Changing a minibinder against the dioxygenase LigB

The binder covered a surface of loops and short helical stretches on LigB, an aromatic ring-opening dioxygenase from Mycobacteriales.

Target sequence: MALVPSPPLLVPELTGNGAPEASEVRDASLDAVRFLAAAVDLWVAVGVDDSRRRVASTSSGTFAGYGVDVAAALSPRASAADPELPLPALIAGWLRGQAAPDSSVDVRLVEQNADSDECRRFGRELREEIDSDGREWGLLVIGDGATTLTEKAPGSFDGRAAHVQAQIDDALASADLETLATLDRRLCHDVGARSVAAWQTLTGVVGTDRLGPRTLYRGAPFGVGYFVGTWDVLR

Starting binder, 74 residues: MFVEIFQIWLRIFGDEDLEYDSFEEYAEAAREEYEEQNGVELSEEEFEVFLIFLRNFLGYPSPGFLELMAEYLN

The two are predicted to dock like this:
């Protein structure tokens, strides 16, 4: 499993050459996806959206709506550009194209306000779907942190953000499923961390698996929390 | 335009010799440098849209972002 953020700044055409802070997050995200690609070429991506949504691997998009005509295909032969492809799907497609051009991604977006029982049920159903398929699947989890960590942050400062972000990052870094399942969604959303439903879905997918977590990046260079990691599924 | 201003912002934000008090002040500094380099002046509306663009790029989403950008990014 790979755990990545979804800020558009991951796309180098947007940042240019002079942004070492963006390059650090980008390089870690590509490395996480390379870890996933080394094991398996069929992926389910889980992220959040305003509504529950599925984006099939036949879809493609572009970052043209972000000011650069950079392609983001969900599979090697994706046929139709969707100008309204949601950001988690664009980022998944871009990471796939850069790190694993032979891989295919089926994107599952959870409604960001779904409660923890809903998220875990969705995760269990997704796991059953994967387990009933005769092919091996990987998981890409797309989750973004607080946007209020400093006075210079895009969401301004919220004094609660540092504790919330540390709780999220520590849980992701240690595969602490109990902490992820019990995150205070309202508090997380108040500080700008809106991906709780994706991480709670992840807890339903992994169930009782033994996990080997690894942190590749943990930081907030722009006052926005970014976490990148991998969860190896142990025998 | 907005991508160019964003790249200026990234450089200014990363410059240890420059320090502003807020997100908006860093964005103002990037706008001013862009305006000087290109001999142009952004309207207040254009700058407000740039702030939405900039926030989005860092991972701060806005409802209706793509519809709004379609009017400005042609």
């Amino acid at each position: 499993m790979a755990l990545v953020p979804s800020p558009p700044l991951l796309v180098p055409e947007l940042t240019g050459n002079g942004a070492p802070e963006a390059s650090e997050v980008r390089d870690a995200s590509l490395d996480a996806v390379r870890f996933l690609a080394a094991a398996v070429d069929l992926w389910v991506a889980v992220g959040v959206d305003d509504s529950r949504r599925r984006v099939a691997s036949t879809s493609s998009g572009t970052f043209a709506g972000y000011g650069v005509d950079v392609a983001a295909a969900l599979s090697p032969r994706a046929s139709a550009a969707d100008p309204e492809l949601p950001l988690p799907a664009l980022i998944a497609g871009w990471l796939r194209g850069q790190a694993a051009p032979d891989s295919s991604v089926d994107v599952r977006l959870v409604e960001q306000n779904a409660d923890s029982d809903e998220c875990r049920r969705f995760g269990r159903e997704l796991r059953e779907e994967i387990d009933s398929d005769g092919r091996e699947w990987g998981l890409l989890v797309i989750g973004d942190g607080a946007t209020t960590l400093t006075e210079k942050a895009p969401g301004s400062f919220d004094g609660r953000a540092a504790h919330v972000q540390a709780q999220i990052d520590d849980a992701l870094a240690s595969a602490d499923l109990e902490t992820l399942a019990t995150l205070d969604r309202r508090l997380c959303h108040d500080v700008g961390a809106r991906s709780v439903a994706a991480w709670q879905t992840l807890t339903g997918v992994v169930g009782t698996d033994r996990l080997g977590p690894r942190t590749l990046y943990r930081g907030a260079p722009f006052g926005v929390g970014y976490f990148v990691g991998t969860w190896d599924v142990l025998r | 335009m907005f991508v160019e201003i964003f790249q200026i912002w990234l450089r200014i934000f990363g410059d240890e010799d420059l320090e502003y008090d807020s997100f908006e002040e860093y964005a103002e500094a990037a706008r001013e440098e862009y305006e000087e380099q290109n001999g142009v002046e952004l309207s207040e509306e254009e700058f407000e849209v740039f702030l939405i663009f900039l926030r989005n790029f860092l991972g701060y989403p806005s409802p209706g972002f793509l519809e709004l950008m379609a009017e400005y990014l042609n």

One side of this surface held the target's Pro8, Leu9, Leu14, Thr15 and Tyr66; the other held its Lys152, Pro154, Phe222 and Tyr226. All structures and outcomes here are predictions, with no measured affinities behind them. Each trial changed the running best, initially the starting binder.

Trial 1. V3H, E19Q and L58F altered Val3, which touched target Leu14, Gly67 and Val68; Glu19, which grazed target Lys152; and Leu58, which rested on target Pro154 and Phe222 and hydrogen-bonded through its backbone to Tyr226. The variant ranked worse. His3 and Gln19 gained hydrogen bonds and Phe58 reached target Leu9, but binder Leu10 lost target Phe222, suggesting that added bulk disturbed neighboring packing.

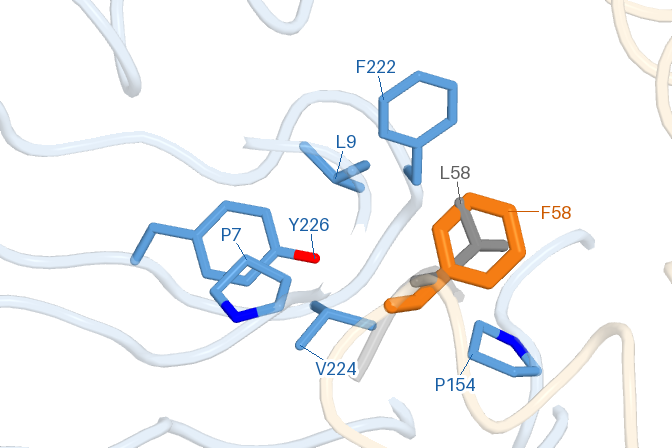
L58F near target Leu9, Pro154 and Phe222, with the old side chain gray, the new one orange and target residues blue. Each close-up shows one of several predicted models, with close polar atoms joined by dashes; some don't hold up in repeat predictions, and the text doesn't count them.

Trial 2. E19K and Y26H changed residues beside target Lys152, while Y60E replaced a loop tyrosine lying on target Thr147, Pro154 and Gly155. This was a poorer predicted binder. His26 and Glu60 kept their partners, but Lys19 had none. Smaller, more polar side chains may have covered this surface less well.

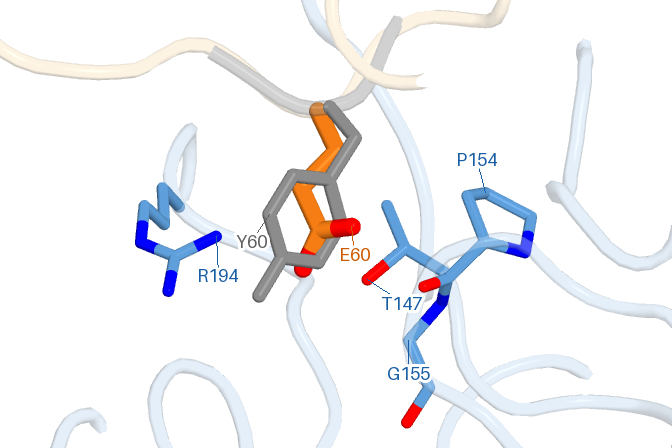
Y60E near target Thr147, Pro154 and Gly155.

Trial 3. Q7L, F23W and L58W were tried together. In helix 1, Gln7 hydrogen-bonded to the target backbone at Glu13 and Leu14; in helix 2, Phe23 covered target Lys152 through Pro154. The design scored far below the running best. Leu7 could not make those bonds, Trp23 lost Lys152, and Trp58 spread onto target Leu9 and Val224. Helix 1 shed other contacts too, possibly through crowding.

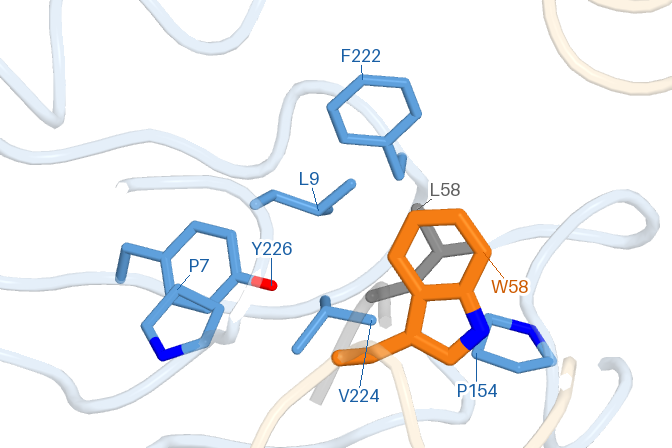
L58W near target Leu9, Phe222 and Val224.

Trial 4. Q7H and L58Y revisited the hydrogen-bonding glutamine and the leucine on target Pro154 and Phe222. The pair was computed to be unfavorable. His7 only brushed target Thr15, and Tyr58 traded Pro154 for Leu9. Either loss could have mattered.

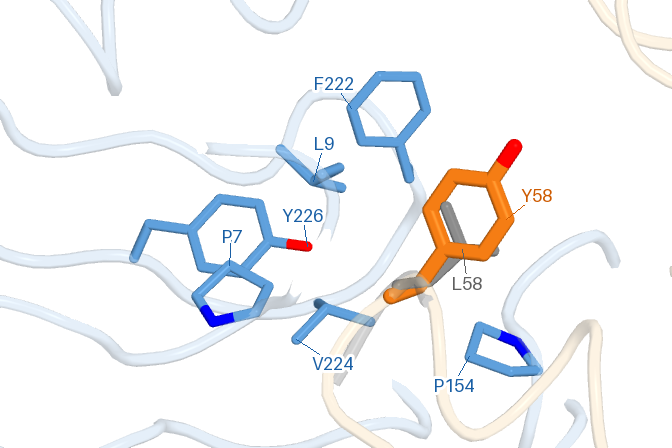
L58Y near target Leu9, Pro154 and Phe222.

Trial 5. R55F and F65E accompanied L58Y. Arg55 in helix 3 hydrogen-bonded to the backbone of target Pro154, and Phe65 in helix 4 leaned on target Tyr66. The result ranked far worse. No reliable binding arrangement emerged, so the new contacts were unknown; removing a hydrogen-bond donor and putting charge beside an aromatic ring were plausible costs.

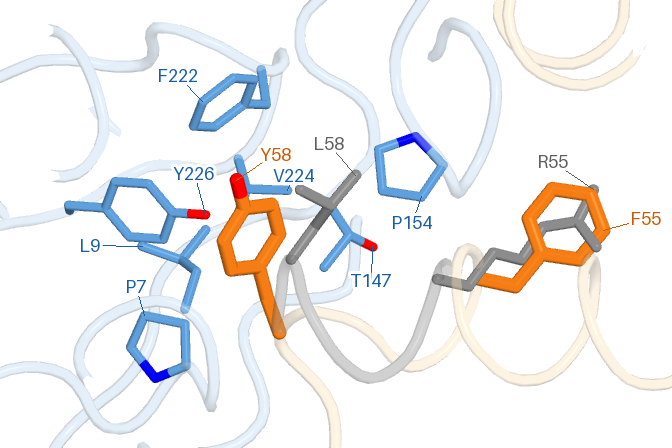
L58Y and R55F, laid onto the earlier design's pose, near target Thr147, Pro154 and Phe222.

Trial 6. Q7M, L10F and D21A replaced Gln7, the Leu10 that spanned target Thr15, Ala19 and Phe222, and an Asp21 that skimmed target Glu151 and Lys152. A much poorer predicted binder resulted. Phe10 retained all its partners and Ala21 remained peripheral, but Met7 made no hydrogen bonds, again suggesting that the glutamine's amide mattered.

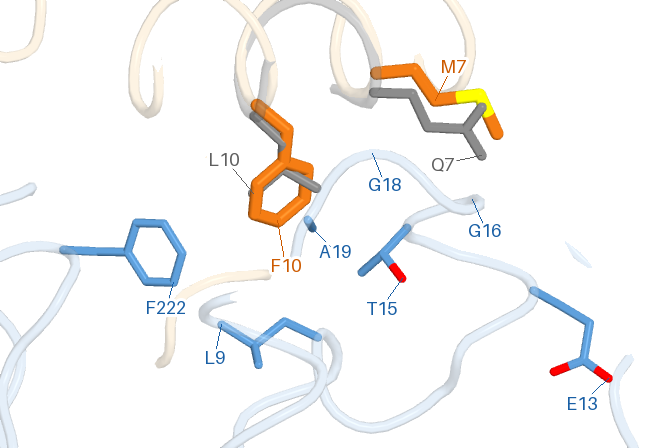
L10F and Q7M near target Glu13, Thr15, Ala19 and Phe222.

Trial 7. D21E, L58M and L73I were conservative changes to peripheral Asp21, interfacial Leu58, and Leu73, which lay on target Gly65 and Gly67 near the binder's end. They scored below the running best. Met58 added target Leu9, while Ile73 lost Gly67. Side-chain shape may have mattered as much as hydrophobicity.

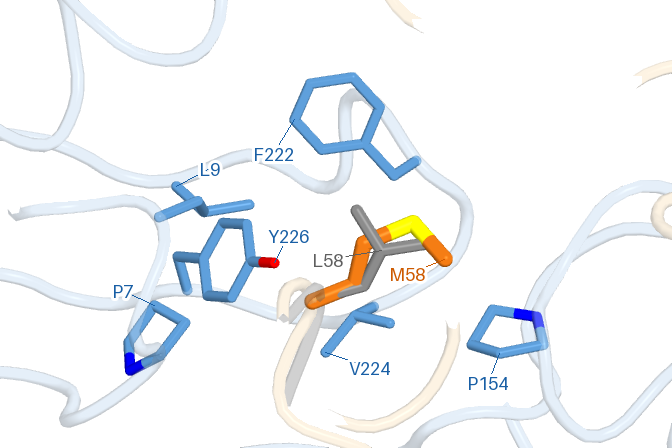
L58M near target Leu9, Pro154 and Phe222.

Trial 8. L58Y and L73F put rings in place of the leucines on target Pro154 and Phe222 and on Gly65 and Gly67. The combination was computed to be strongly unfavorable. Tyr58 again left Pro154, and Phe73 kept only Gly67. Both rings apparently fitted less closely.

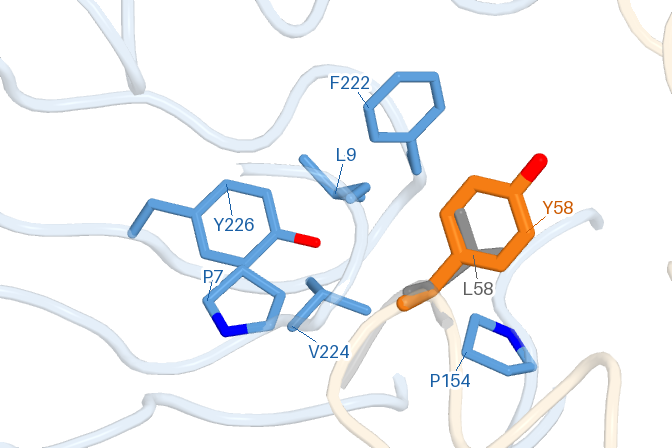
L58Y near target Pro154, Phe222 and Tyr226.

Trial 9. L58P and F65Y changed Leu58 and the phenylalanine against target Tyr66. The variant ranked about level and was not kept. Compact, nonpolar Pro58 preserved the leucine's contacts, and Tyr65 added a hydrogen bond to the backbone of target Gly65. Both changes may have been neutral, or their effects may have cancelled.

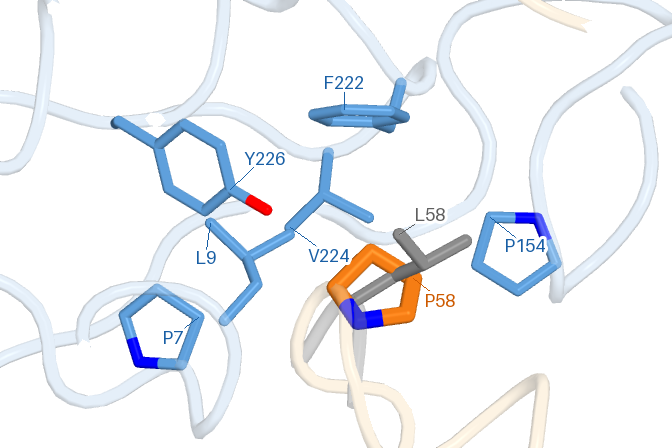
L58P near target Pro154, Phe222 and Tyr226.

Trial 10. L10N, F23R and F57Y made Leu10, Phe23 and Phe57 more polar. Phe57 touched target Pro8, Leu14 and Tyr66 and shared a backbone hydrogen bond with Leu9. The design fell far below the running best. Tyr57 gained a bond to Tyr66's backbone, but Asn10 kept only target Ala19, Arg23 lost Ala153, and binder Gln7 and Arg55 each lost a bond. Eroded nonpolar packing probably contributed.

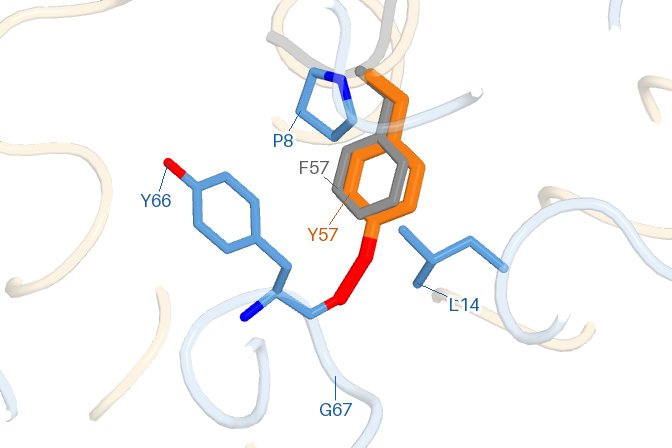
F57Y near target Pro8, Leu14 and Tyr66.

Trial 11. V3L, F53M and L58G altered Val3, Leu58 and the Phe53 resting on target Tyr66. This ranked far worse. Leu3 kept only target Leu14, Met53 had no stable partner, and Gly58 retained just its backbone bond. Binder Phe57 also lost its bond to target Leu9. Glycine likely left a gap and loosened helix 3.

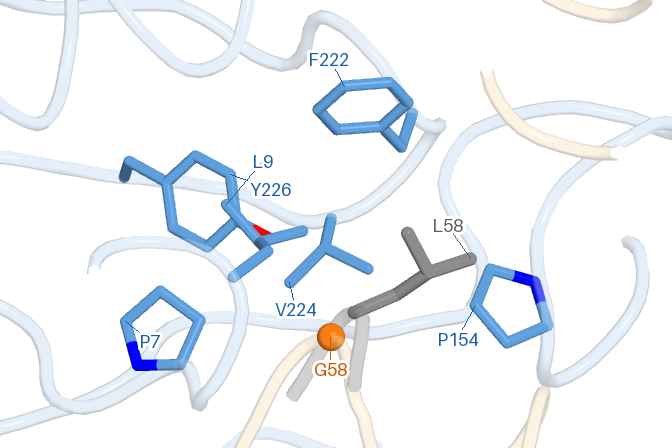
L58G near target Pro154, Phe222 and Tyr226.

Trial 12. F6V and N56V replaced Phe6, which lay on target Leu14 and Thr15, and Asn56, which grazed target Pro8 and Tyr66. This was a better predicted binder and became the running best. Val6 hardly reached Leu14, Val56 settled against Tyr66, and binder Phe57 shifted from Tyr66 to target Leu9 and Thr15. The smaller residue at position 6 may have made room while Val56 covered the tyrosine, though neither change was tested alone.

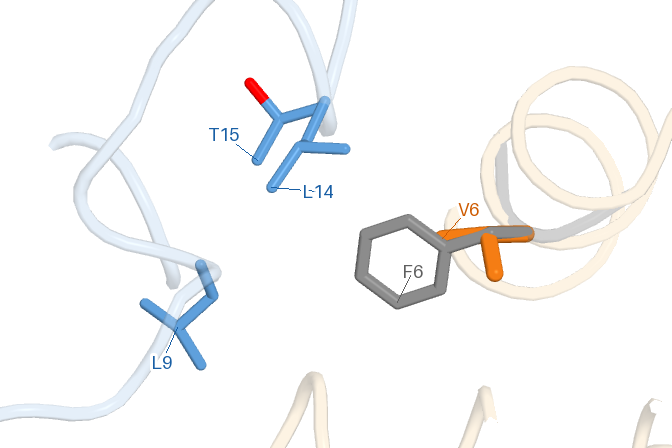
F6V near target Leu9, Leu14 and Thr15.

Trial 13. F23L, V49A and F65Y changed Phe23 on target Lys152 through Pro154, Val49 with no lasting target contact, and Phe65 on target Tyr66. The trio scored above the running best and was carried forward. Leu23 kept Ala153 and Pro154, Ala49 stayed clear, and Tyr65 again bonded to target Gly65's backbone. Binder Phe53 gained target Gly67, and Leu73 gained Tyr66. Closer coverage of that loop may have helped, but F65Y had brought no net gain alongside L58P, so the credit remained uncertain.

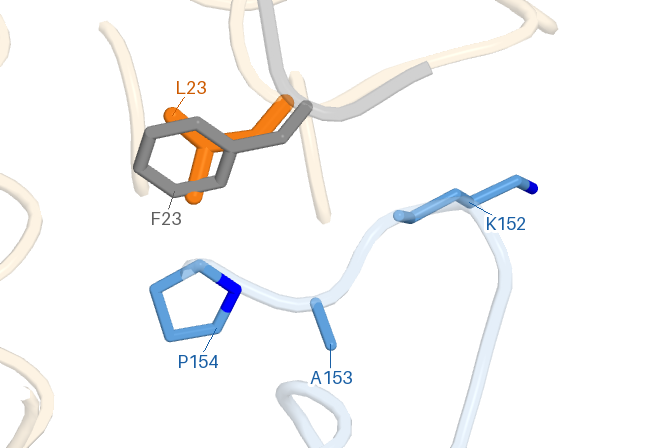
F23L near target Lys152, Ala153 and Pro154.

Trial 14. Y20Q and L58F replaced a loop tyrosine that brushed target Lys152 and the leucine on target Pro154 and Phe222. The pair was computed to be unfavorable. Gln20 remained marginal, while Phe58 exchanged Pro154 for Leu9, and binder contacts with target Tyr66 and Gly67 thinned. Extra bulk at position 58 again seemed poorly accommodated.

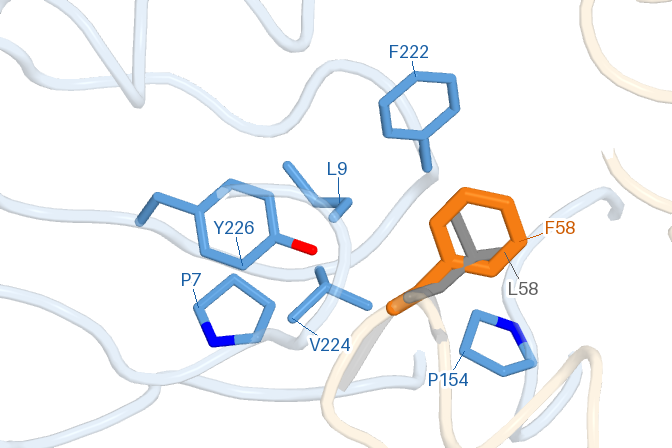
L58F near target Leu9, Pro154 and Phe222.

Trial 15. L10M, F53M and F57V altered Leu10, the Phe53 on target Tyr66 and Gly67, and the Phe57 on target Pro8, Leu9, Leu14 and Thr15. The variant scored about the same and was not kept. Met10 added Leu9, Met53 made only glancing contacts, and Val57 held just Leu9, backbone bond included. The contacts did not explain why so much lost packing cost so little.

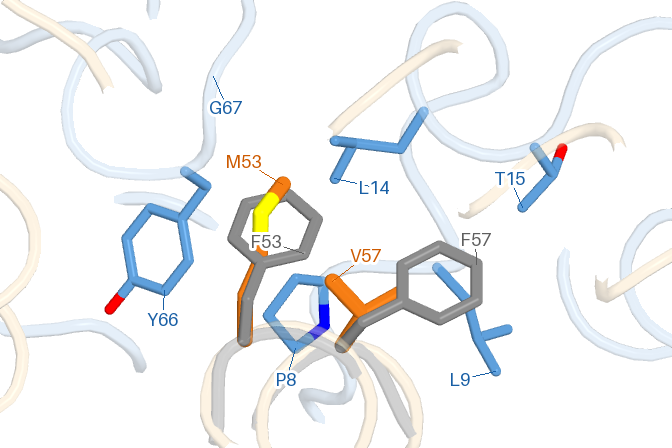
F57V and F53M near target Leu9, Leu14 and Tyr66.

The overall best came from trial 13. It carried F6V, F23L, V49A, N56V and F65Y and ranked far better than the start, with a confidently predicted interface.

Final binder: MFVEIVQIWLRIFGDEDLEYDSLEEYAEAAREEYEEQNGVELSEEEFEAFLIFLRVFLGYPSPGYLELMAEYLN

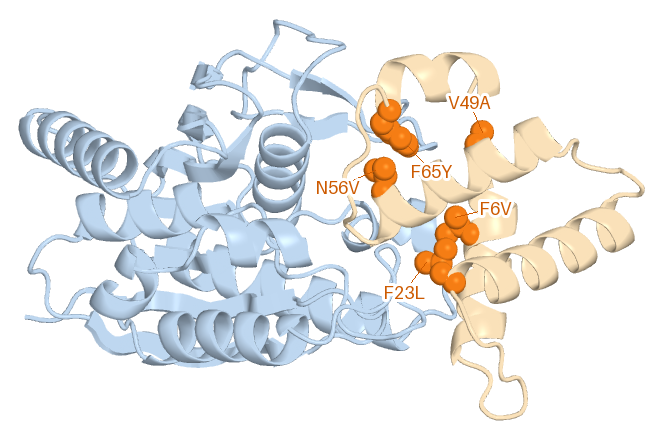
The final complex, with the target pale blue, the binder pale orange and side chains differing from the start as orange spheres.

The predictions favored close nonpolar packing, secured by hydrogen bonds to the target's backbone. In helix 1, they favored Gln7 bonding to target Glu13 and Leu14, and a nonpolar residue at position 10 spanning target Thr15 and Phe222, which binder Trp9 and Phe13 also covered. Around target Pro154, they favored Leu23, the donor Arg55, Tyr60 and a modest nonpolar side chain at position 58, either leucine or possibly proline. Along target Gly65 to Gly67, the preferred set was Phe53, Val56, Tyr65, Leu66 and Leu73. Smaller Val6 accompanied a shift of Phe57 onto target Leu9, although the ring at position 57 appeared replaceable.

Since changes always came in groups, these preferences are inferences. The predictions argued against replacing Gln7 or Leu73, putting aromatics, methionine or glycine at position 58, and introducing charge at positions 23, 60 or 65. An added contact or hydrogen bond did not by itself make a better predicted binder.